Side-chain swaps in a minibinder against TraD

The starting design is a helical minibinder of 86 residues that rests its first and third helices against conjugal transfer protein TraD from Hyphomicrobiales. All structures and outcomes here are computed rather than measured, so real binding may differ.

Target sequence: MHERRYRASQTEARKKDAREKIQLGGLVVKAGLRSADRAVILGALIDAAARLSDATERARLAAIGKAIFDNDSEETDAADRTGDDDVGSRSGAPGD

Starting design: SEEEEEEADDLLFSKLIDEFFAINAKFNDKVRKNGGKASKKIKKQYKSDFKAFSKKFQKLIEKTGDEELEEIFDLQEDVYGANLSQ

Co-folded model of the target and the binder:
Amino acid sequence: MHERRYRASQTEARKKDAREKIQLGGLVVKAGLRSADRAVILGALIDAAARLSDATERARLAAIGKAIFDNDSEETDAADRTGDDDVGSRSGAPGD
Amino acid sequence: SEEEEEEADDLLFSKLIDEFFAINAKFNDKVRKNGGKASKKIKKQYKSDFKAFSKKFQKLIEKTGDEELEEIFDLQEDVYGANLSQ
Repeated sequence: MHERRYRASQTEARKKDAREKIQLGGLVVKAGLRSADRAVILGALIDAAARLSDATERARLAAIGKAIFDNDSEETDAADRTGDDDVGSRSGAPGD
Repeated sequence: SEEEEEEADDLLFSKLIDEFFAINAKFNDKVRKNGGKASKKIKKQYKSDFKAFSKKFQKLIEKTGDEELEEIFDLQEDVYGANLSQ
């Protein structure tokens, strides 16, 4: 009984871990680092992490990331305006 | 026994997750060593590796009926498609 519950808890933790790792990998790709040397990727992340105790630095990085996330949504719409697929370019102006 | 079957499924899940990351690491290393270009040969090997992986992972999904594995597999397919697009 206890061993079965411990194993089930372990299984759920592994699934959560796998999902999170895959999703975090997506952020590395969004940062343009897909084919960079893995040591360079890790080094860049460690370097940035060393400054995260500074609330101003955290806010600065969050703003950069948010701009990329917002730009991806707007680029889906704006791709229609620059000759790409049109899913949301029914207006030539930003209206969303 | 049912307990032995569940343990085997958990071990297989862990092994398949490791395989997924190993396949992608191998692909990315080859692309990097090829000047950042995913050649036709590099993509062909990657397609073969992912196909073999995906058959095993889908069998685990079918056997367990686990929706969380389906969600994980959806993420894995997104990674695969993105890698082929470069």

The target surface is rich in arginine and lysine. On binder helix 1, E2 and E6 form salt bridges with target R4, E3 with target R7, and D10 with target R14. Further along, binder F13, I17, F20 and F21 cover the target from R14 to I22. Binder loop residue D66 and helix 3 residues E68, L69 and I72 gather around target K15, while binder N83 hydrogen-bonds to target R34. Each design is built from, and compared with, the current lead, which at first is the starting design.

1. What does F13D + E71W do? Predicted affinity is far lower. In the lead, binder F13 lies against target R14 and K15, while E71 on helix 3 only grazes target R19. Aspartate suits the nearby charges but cannot cover their long carbon stems as a ring does. That may explain the loss, though the tryptophan could contribute.

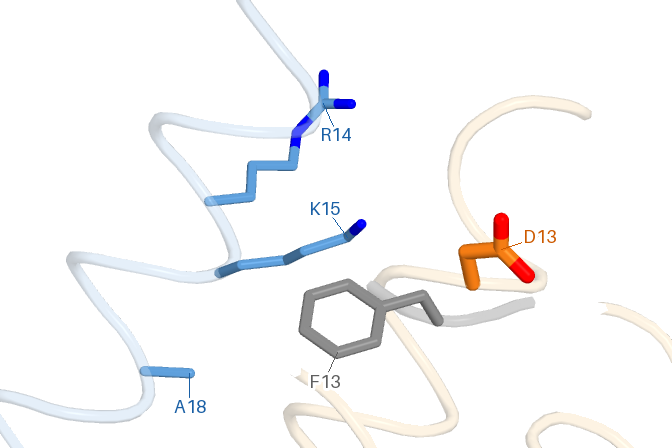
F13D overlaid on the lead's pose near target R14, K15 and A18, with the old side chain gray, the new one orange and target residues blue. Here and below, any dashes link polar atoms that lie close in one sampled model; the text counts only contacts that most of the models share.

2. How does E7Y + V31N + E71D compare? It underperforms in silico. On helix 1 of the lead, E7 rests on target R7 and V31 brushes target S35, and binder E71 is similarly marginal. The new design has no reliable placement, so the loss of negative charge beside target R7 is only one possible cause.

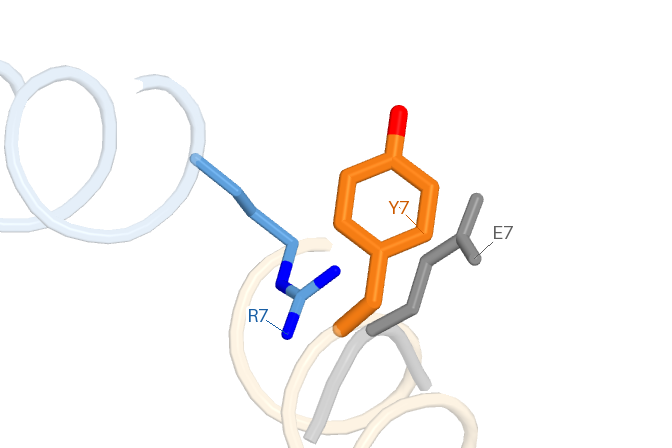
E7Y beside target R7, overlaid on the lead's pose.

3. What follows from R32N + L75Y? Computed binding goes down. Before the swaps, R32 on binder helix 1 touches target D37, and L75 on helix 3 fits against target R19 and Q23. Asparagine gives up reach and charge, and tyrosine may be too bulky for the leucine's place, but their effects cannot be separated.

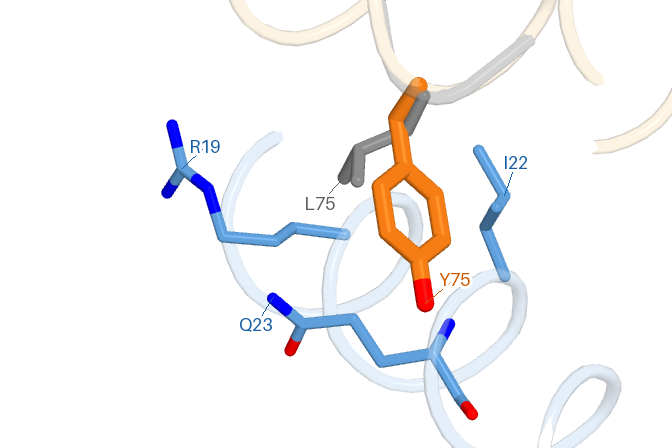
L75Y superimposed on the lead's pose, with target R19, I22 and Q23.

4. How does V31H + E68Y + Q86W fare? Its predicted affinity is lower. Binder V31 and the terminal Q86 hardly reach the target. Binder E68, however, lies on target K15 and forms a salt bridge with target R19, despite the like charge of target E12 nearby. Tyrosine cannot keep that bridge, a plausible cost, although the new complex is too uncertain to confirm it.

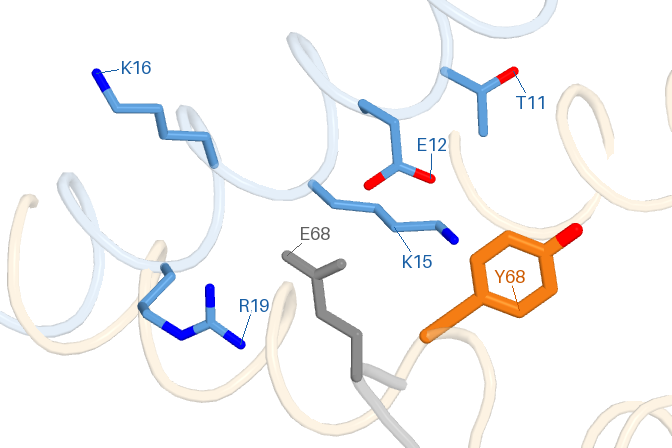
E68Y overlaid on the lead's pose, with target residues including E12, K15 and R19.

5. What about F13Y alone? The design underperforms in silico. Only a hydroxyl is added to the ring that covers target R14 and K15, yet the binder no longer settles into a dependable position. This single swap suggests that the site has little room for an extra polar group.

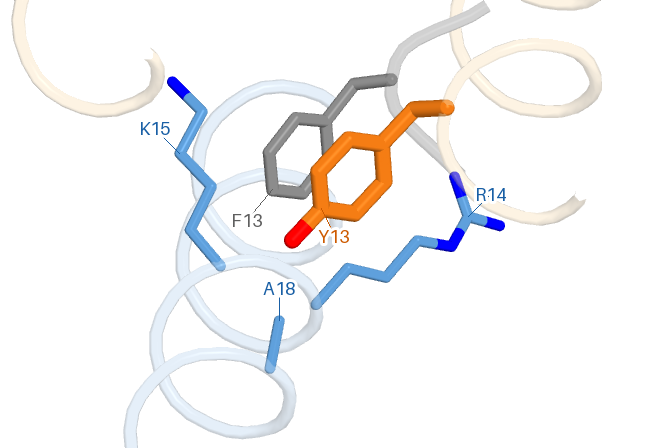
F13Y next to target R14, K15 and A18.

6. What happens with I17G + L69D? Computed binding drops sharply. In the lead, I17 on helix 1 covers target A18, and L69 on helix 3 leans on target K15. Glycine removes a side chain and tends to loosen helices, while aspartate puts a charge in place of a hydrophobic group. Either could disturb the interface or the binder's own fold.

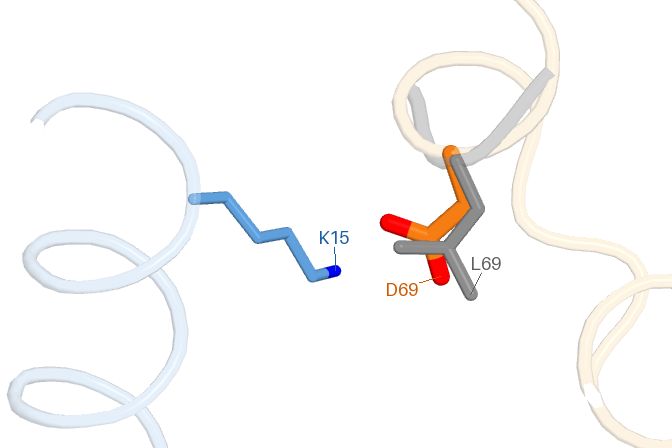
L69D beside target K15, laid over the lead's pose.

7. Where does F13W + F21V leave the binder? Predicted affinity is lower. Both original rings sit on helix 1, F13 against target R14 and K15, and F21 against target K21 and I22. Tryptophan may crowd its site, or valine may leave a gap. The starting design remains the current lead.

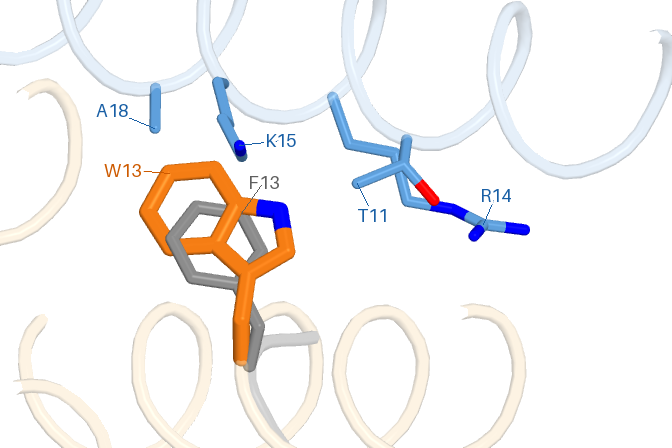
F13W overlaid on the lead's pose among target T11, R14, K15 and A18.

8. What comes of Q76M + G81S? This design outperforms the start in silico and becomes the current lead. On binder helix 3, Q76 only skims target I22, whereas M76 packs against it. A flexible, nonpolar side chain suits that isoleucine, which binder F20 and F21 already touch. Binder position 81 makes no lasting target contact in either form, so methionine is the likelier cause, though it is not tested alone.

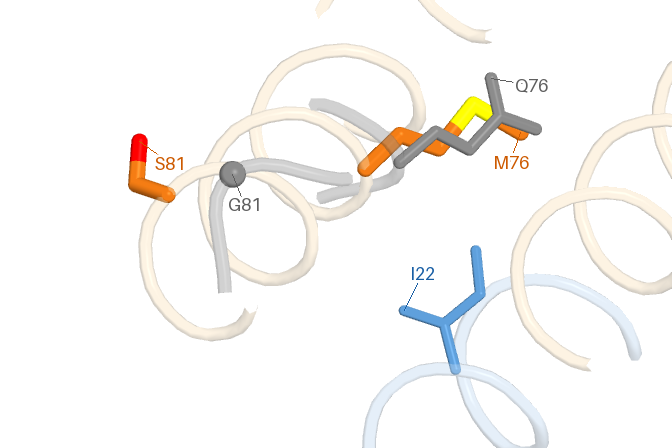
Q76M + G81S, shown with target I22.

9. Does E2Q change anything? Computed binding is essentially unchanged, and the lead keeps E2. Near the start of helix 1, glutamine gives up the salt bridge to target R4 and finds no stable replacement. That bridge appears to be worth little, as is common for charge pairs at exposed helix ends.

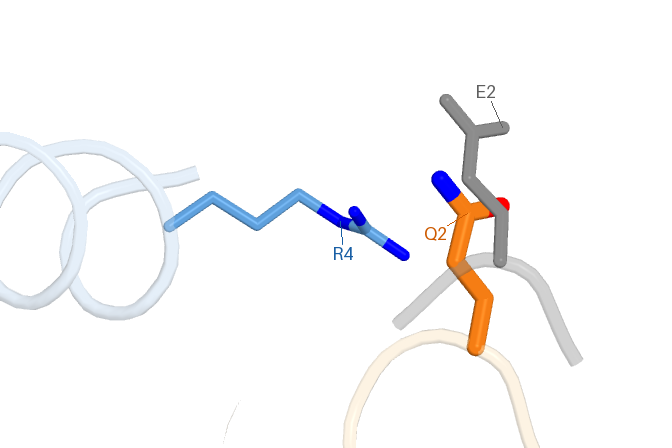
E2Q and target R4.

10. How does N24D + N28D + S81G compare? It underperforms the current lead in silico. On helix 1, the asparagines have little or no target contact, while both aspartates form salt bridges with target R34, and D24 adds a backbone hydrogen bond to it. Binder D78 also pairs with target K30, but binder N83 loses its hydrogen bond to target R34. The restored glycine makes no steady contact. These changes do not readily explain the result, and they show that added salt bridges need not raise predicted affinity.

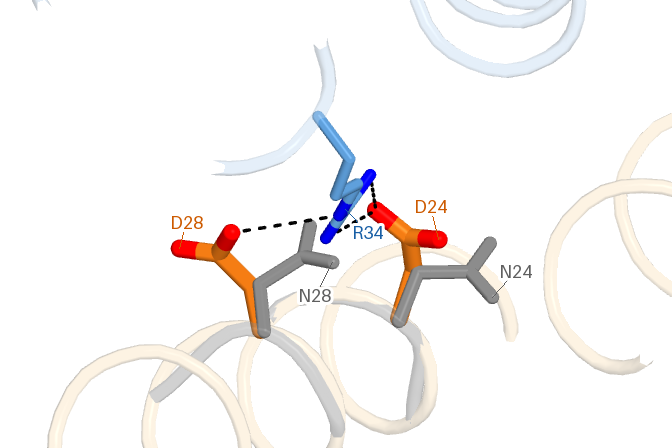
N24D + N28D around target R34, with the earlier binder laid onto the new pose.

11. What does F27K + E68Y do? Predicted affinity is much lower. Binder F27, on helix 1, has only a glancing contact with target R34, and lysine would bring a positive charge near that arginine. Tyrosine again removes the acid that pairs with target R19. Both designs containing E68Y fall behind, but neither isolates it.

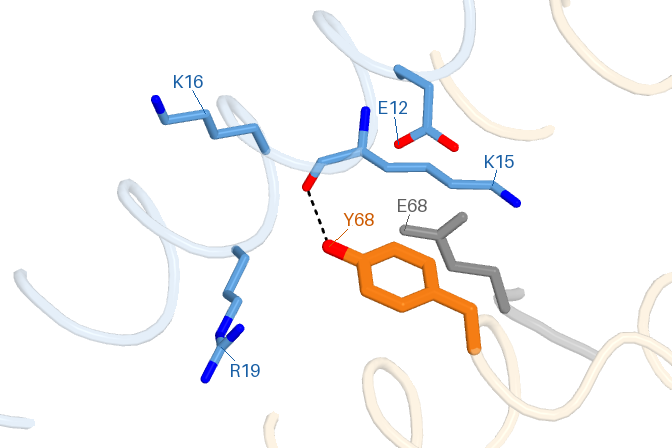
E68Y among target E12, K15, K16 and R19.

12. What is the effect of E2W + F27L? Computed binding goes down. Binder W2 loses the salt bridge to target R4, while L27 brushes target R34 just as phenylalanine does. E2Q loses the same bridge at no evident cost, so the contacts leave this outcome unexplained.

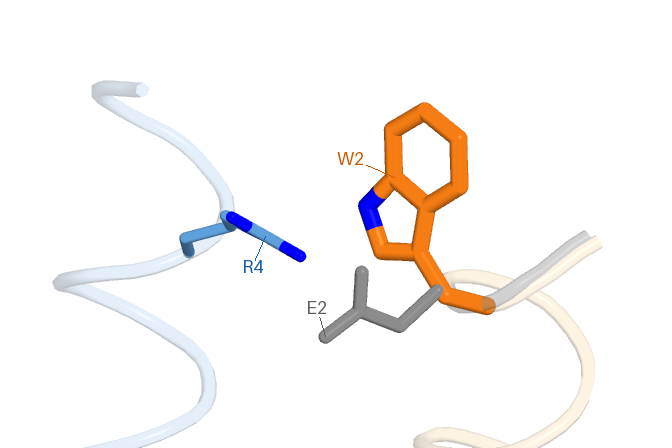
E2W shown with target R4.

13. How does N28L + D66A fare? It underperforms by a wide margin in silico. In the lead, N28 on helix 1 scarcely reaches target R34, whereas loop residue D66 forms a salt bridge with target K15. Losing that acid is a reasonable suspect, though leucine may also be a poor neighbor for the arginine. The model offers no trustworthy arrangement to decide between them.

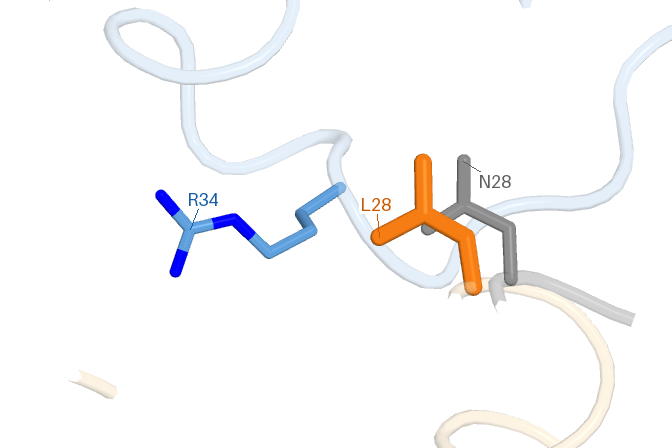
N28L near target R34.

14. What happens with E7A + R32Q + L75F? Predicted affinity falls steeply. In the current lead, binder E7 pairs with target R7, binder R32 touches target S35 and D37, and binder L75 meets target R19 and Q23. As in design 3, an aromatic ring at 75 arrives together with the loss of R32, so either may be responsible, and the alanine may add to the cost.

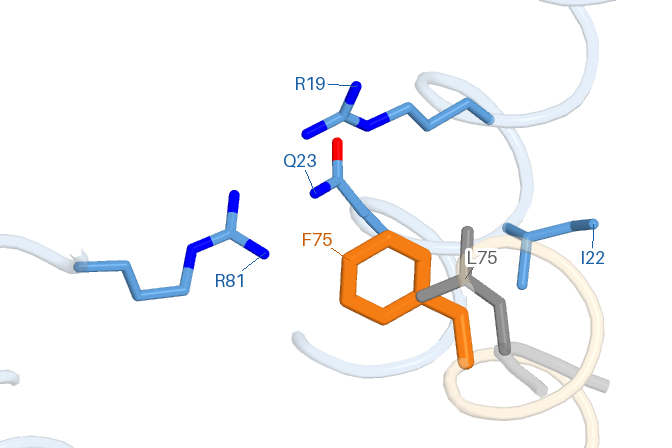
L75F with target R19, I22, Q23 and R81.

15. What follows from E68D + E77L? Computed binding goes up, and both helix 3 swaps pass into the current lead. Binder D68 keeps the salt bridge to target R19, now packs against that residue too, and adds a bridge to target K15, although target E12 is still close. The shorter acid seems to fit better between the basic side chains. Elsewhere, binder E7 gains packing on target R7. Binder position 77 has no persistent target contact before or after, but leucine could help by stabilizing the helix.

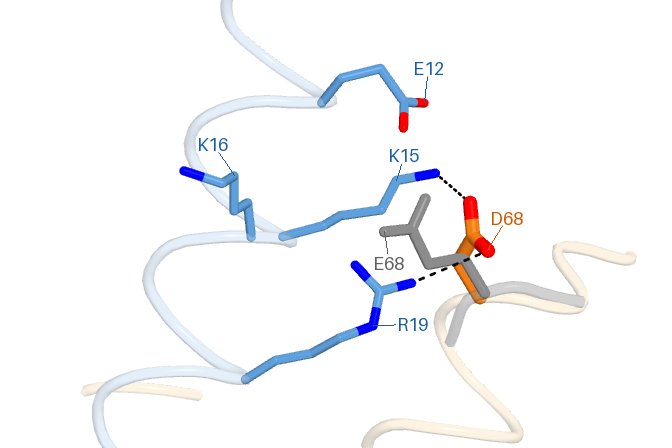
E68D among target E12, K15, K16 and R19.

16. What about N28Q + I72D? Predicted affinity is far lower. Binder N28 is at the fringe of target R34, but I72 on helix 3 lies across target K15 and R19. As in design 1, an aspartate replaces a hydrophobic residue that packs on basic side chains. This spot probably needs nonpolar surface more than opposite charge, although N28Q may play a part.

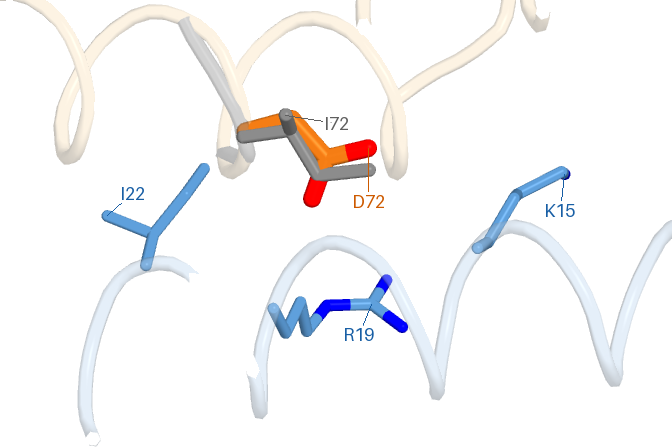
I72D overlaid on the lead's pose near target K15, R19 and I22.

17. What does N83Q do alone? It far outperforms the current lead in silico and takes its place. Near the end of helix 3, glutamine keeps a hydrogen bond to target R34, adds a backbone hydrogen bond with it, and reaches target V29. The binder also shifts, bringing its F27 and N28 against target R34 and its D78 into a salt bridge with target K30. One extra methylene apparently lets this whole end sit more snugly.

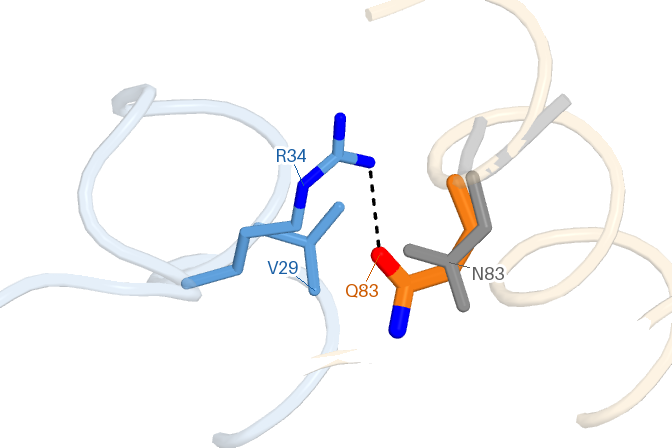
N83Q with target V29 and R34, the earlier binder laid onto the new pose.

18. How does E7I + V31I + A82L compare? Predicted affinity is higher, and all three swaps are kept. On helix 3, A82 touches only target K30, while L82 spreads over target G26, V29 and K30. On helix 1, I31 extends its contact from target S35 to R34 as well, and I7 stays against target R7 without the former salt bridge. Binder F27 no longer packs against target R34, and binder D78 loses its bridge to target K30. The added nonpolar contact plausibly outweighs these losses, though no single swap can be credited.

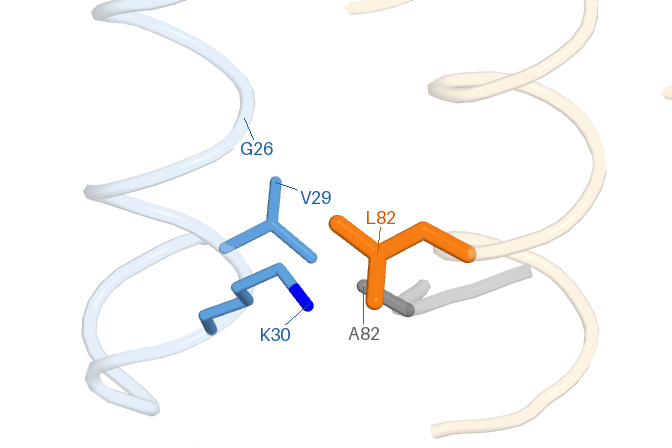
A82L beside target G26, V29 and K30.

Design 18 is the best overall, with predicted affinity far higher than at the start. It carries E7I + V31I + E68D + Q76M + E77L + G81S + A82L + N83Q.

Final design: SEEEEEIADDLLFSKLIDEFFAINAKFNDKIRKNGGKASKKIKKQYKSDFKAFSKKFQKLIEKTGDEDLEEIFDLMLDVYSLQLSQ

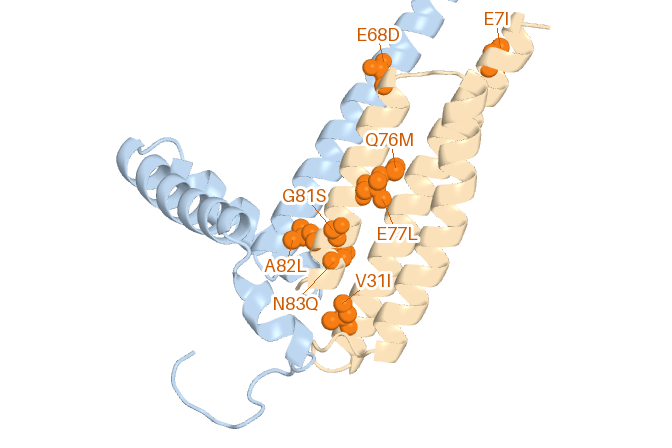
The whole final complex, with the target pale blue, the binder pale orange and side chains that differ from the start as orange spheres.

Against this target, the predictions favor a hydrophobic center bordered by acids. On binder helix 1, that center is F13, I17, F20 and F21, covering target R14, K15, A18, K21 and I22. Helix 3 completes it with nonaromatic, nonpolar side chains: I72 on target K15 and R19, L75 on target R19 and Q23, and M76 on target I22. Around it, binder D66, D68 and E71 meet the charges of target K15 and R19, while binder E3, E6 and D10 meet target R7 and R14. The acid at binder position 2 appears dispensable.

Toward target G26 to S35, the predictions favor longer side chains. Glutamine at binder position 83 has the clearest support, combining hydrogen bonding to target R34 with packing on target V29. Binder L82 and I31 add nonpolar contact nearby.

The predictions disfavor tyrosine at binder position 13. With less certainty, because those swaps come in groups, they also argue against aspartate at binder positions 13, 69 or 72, smaller side chains at 17 or 21, aromatic rings at 75, and removing the acids at 66 or 68. Although the target surface is strongly positive, the favored designs keep the carbon stems of its lysines and arginines covered and place acids alongside that packing.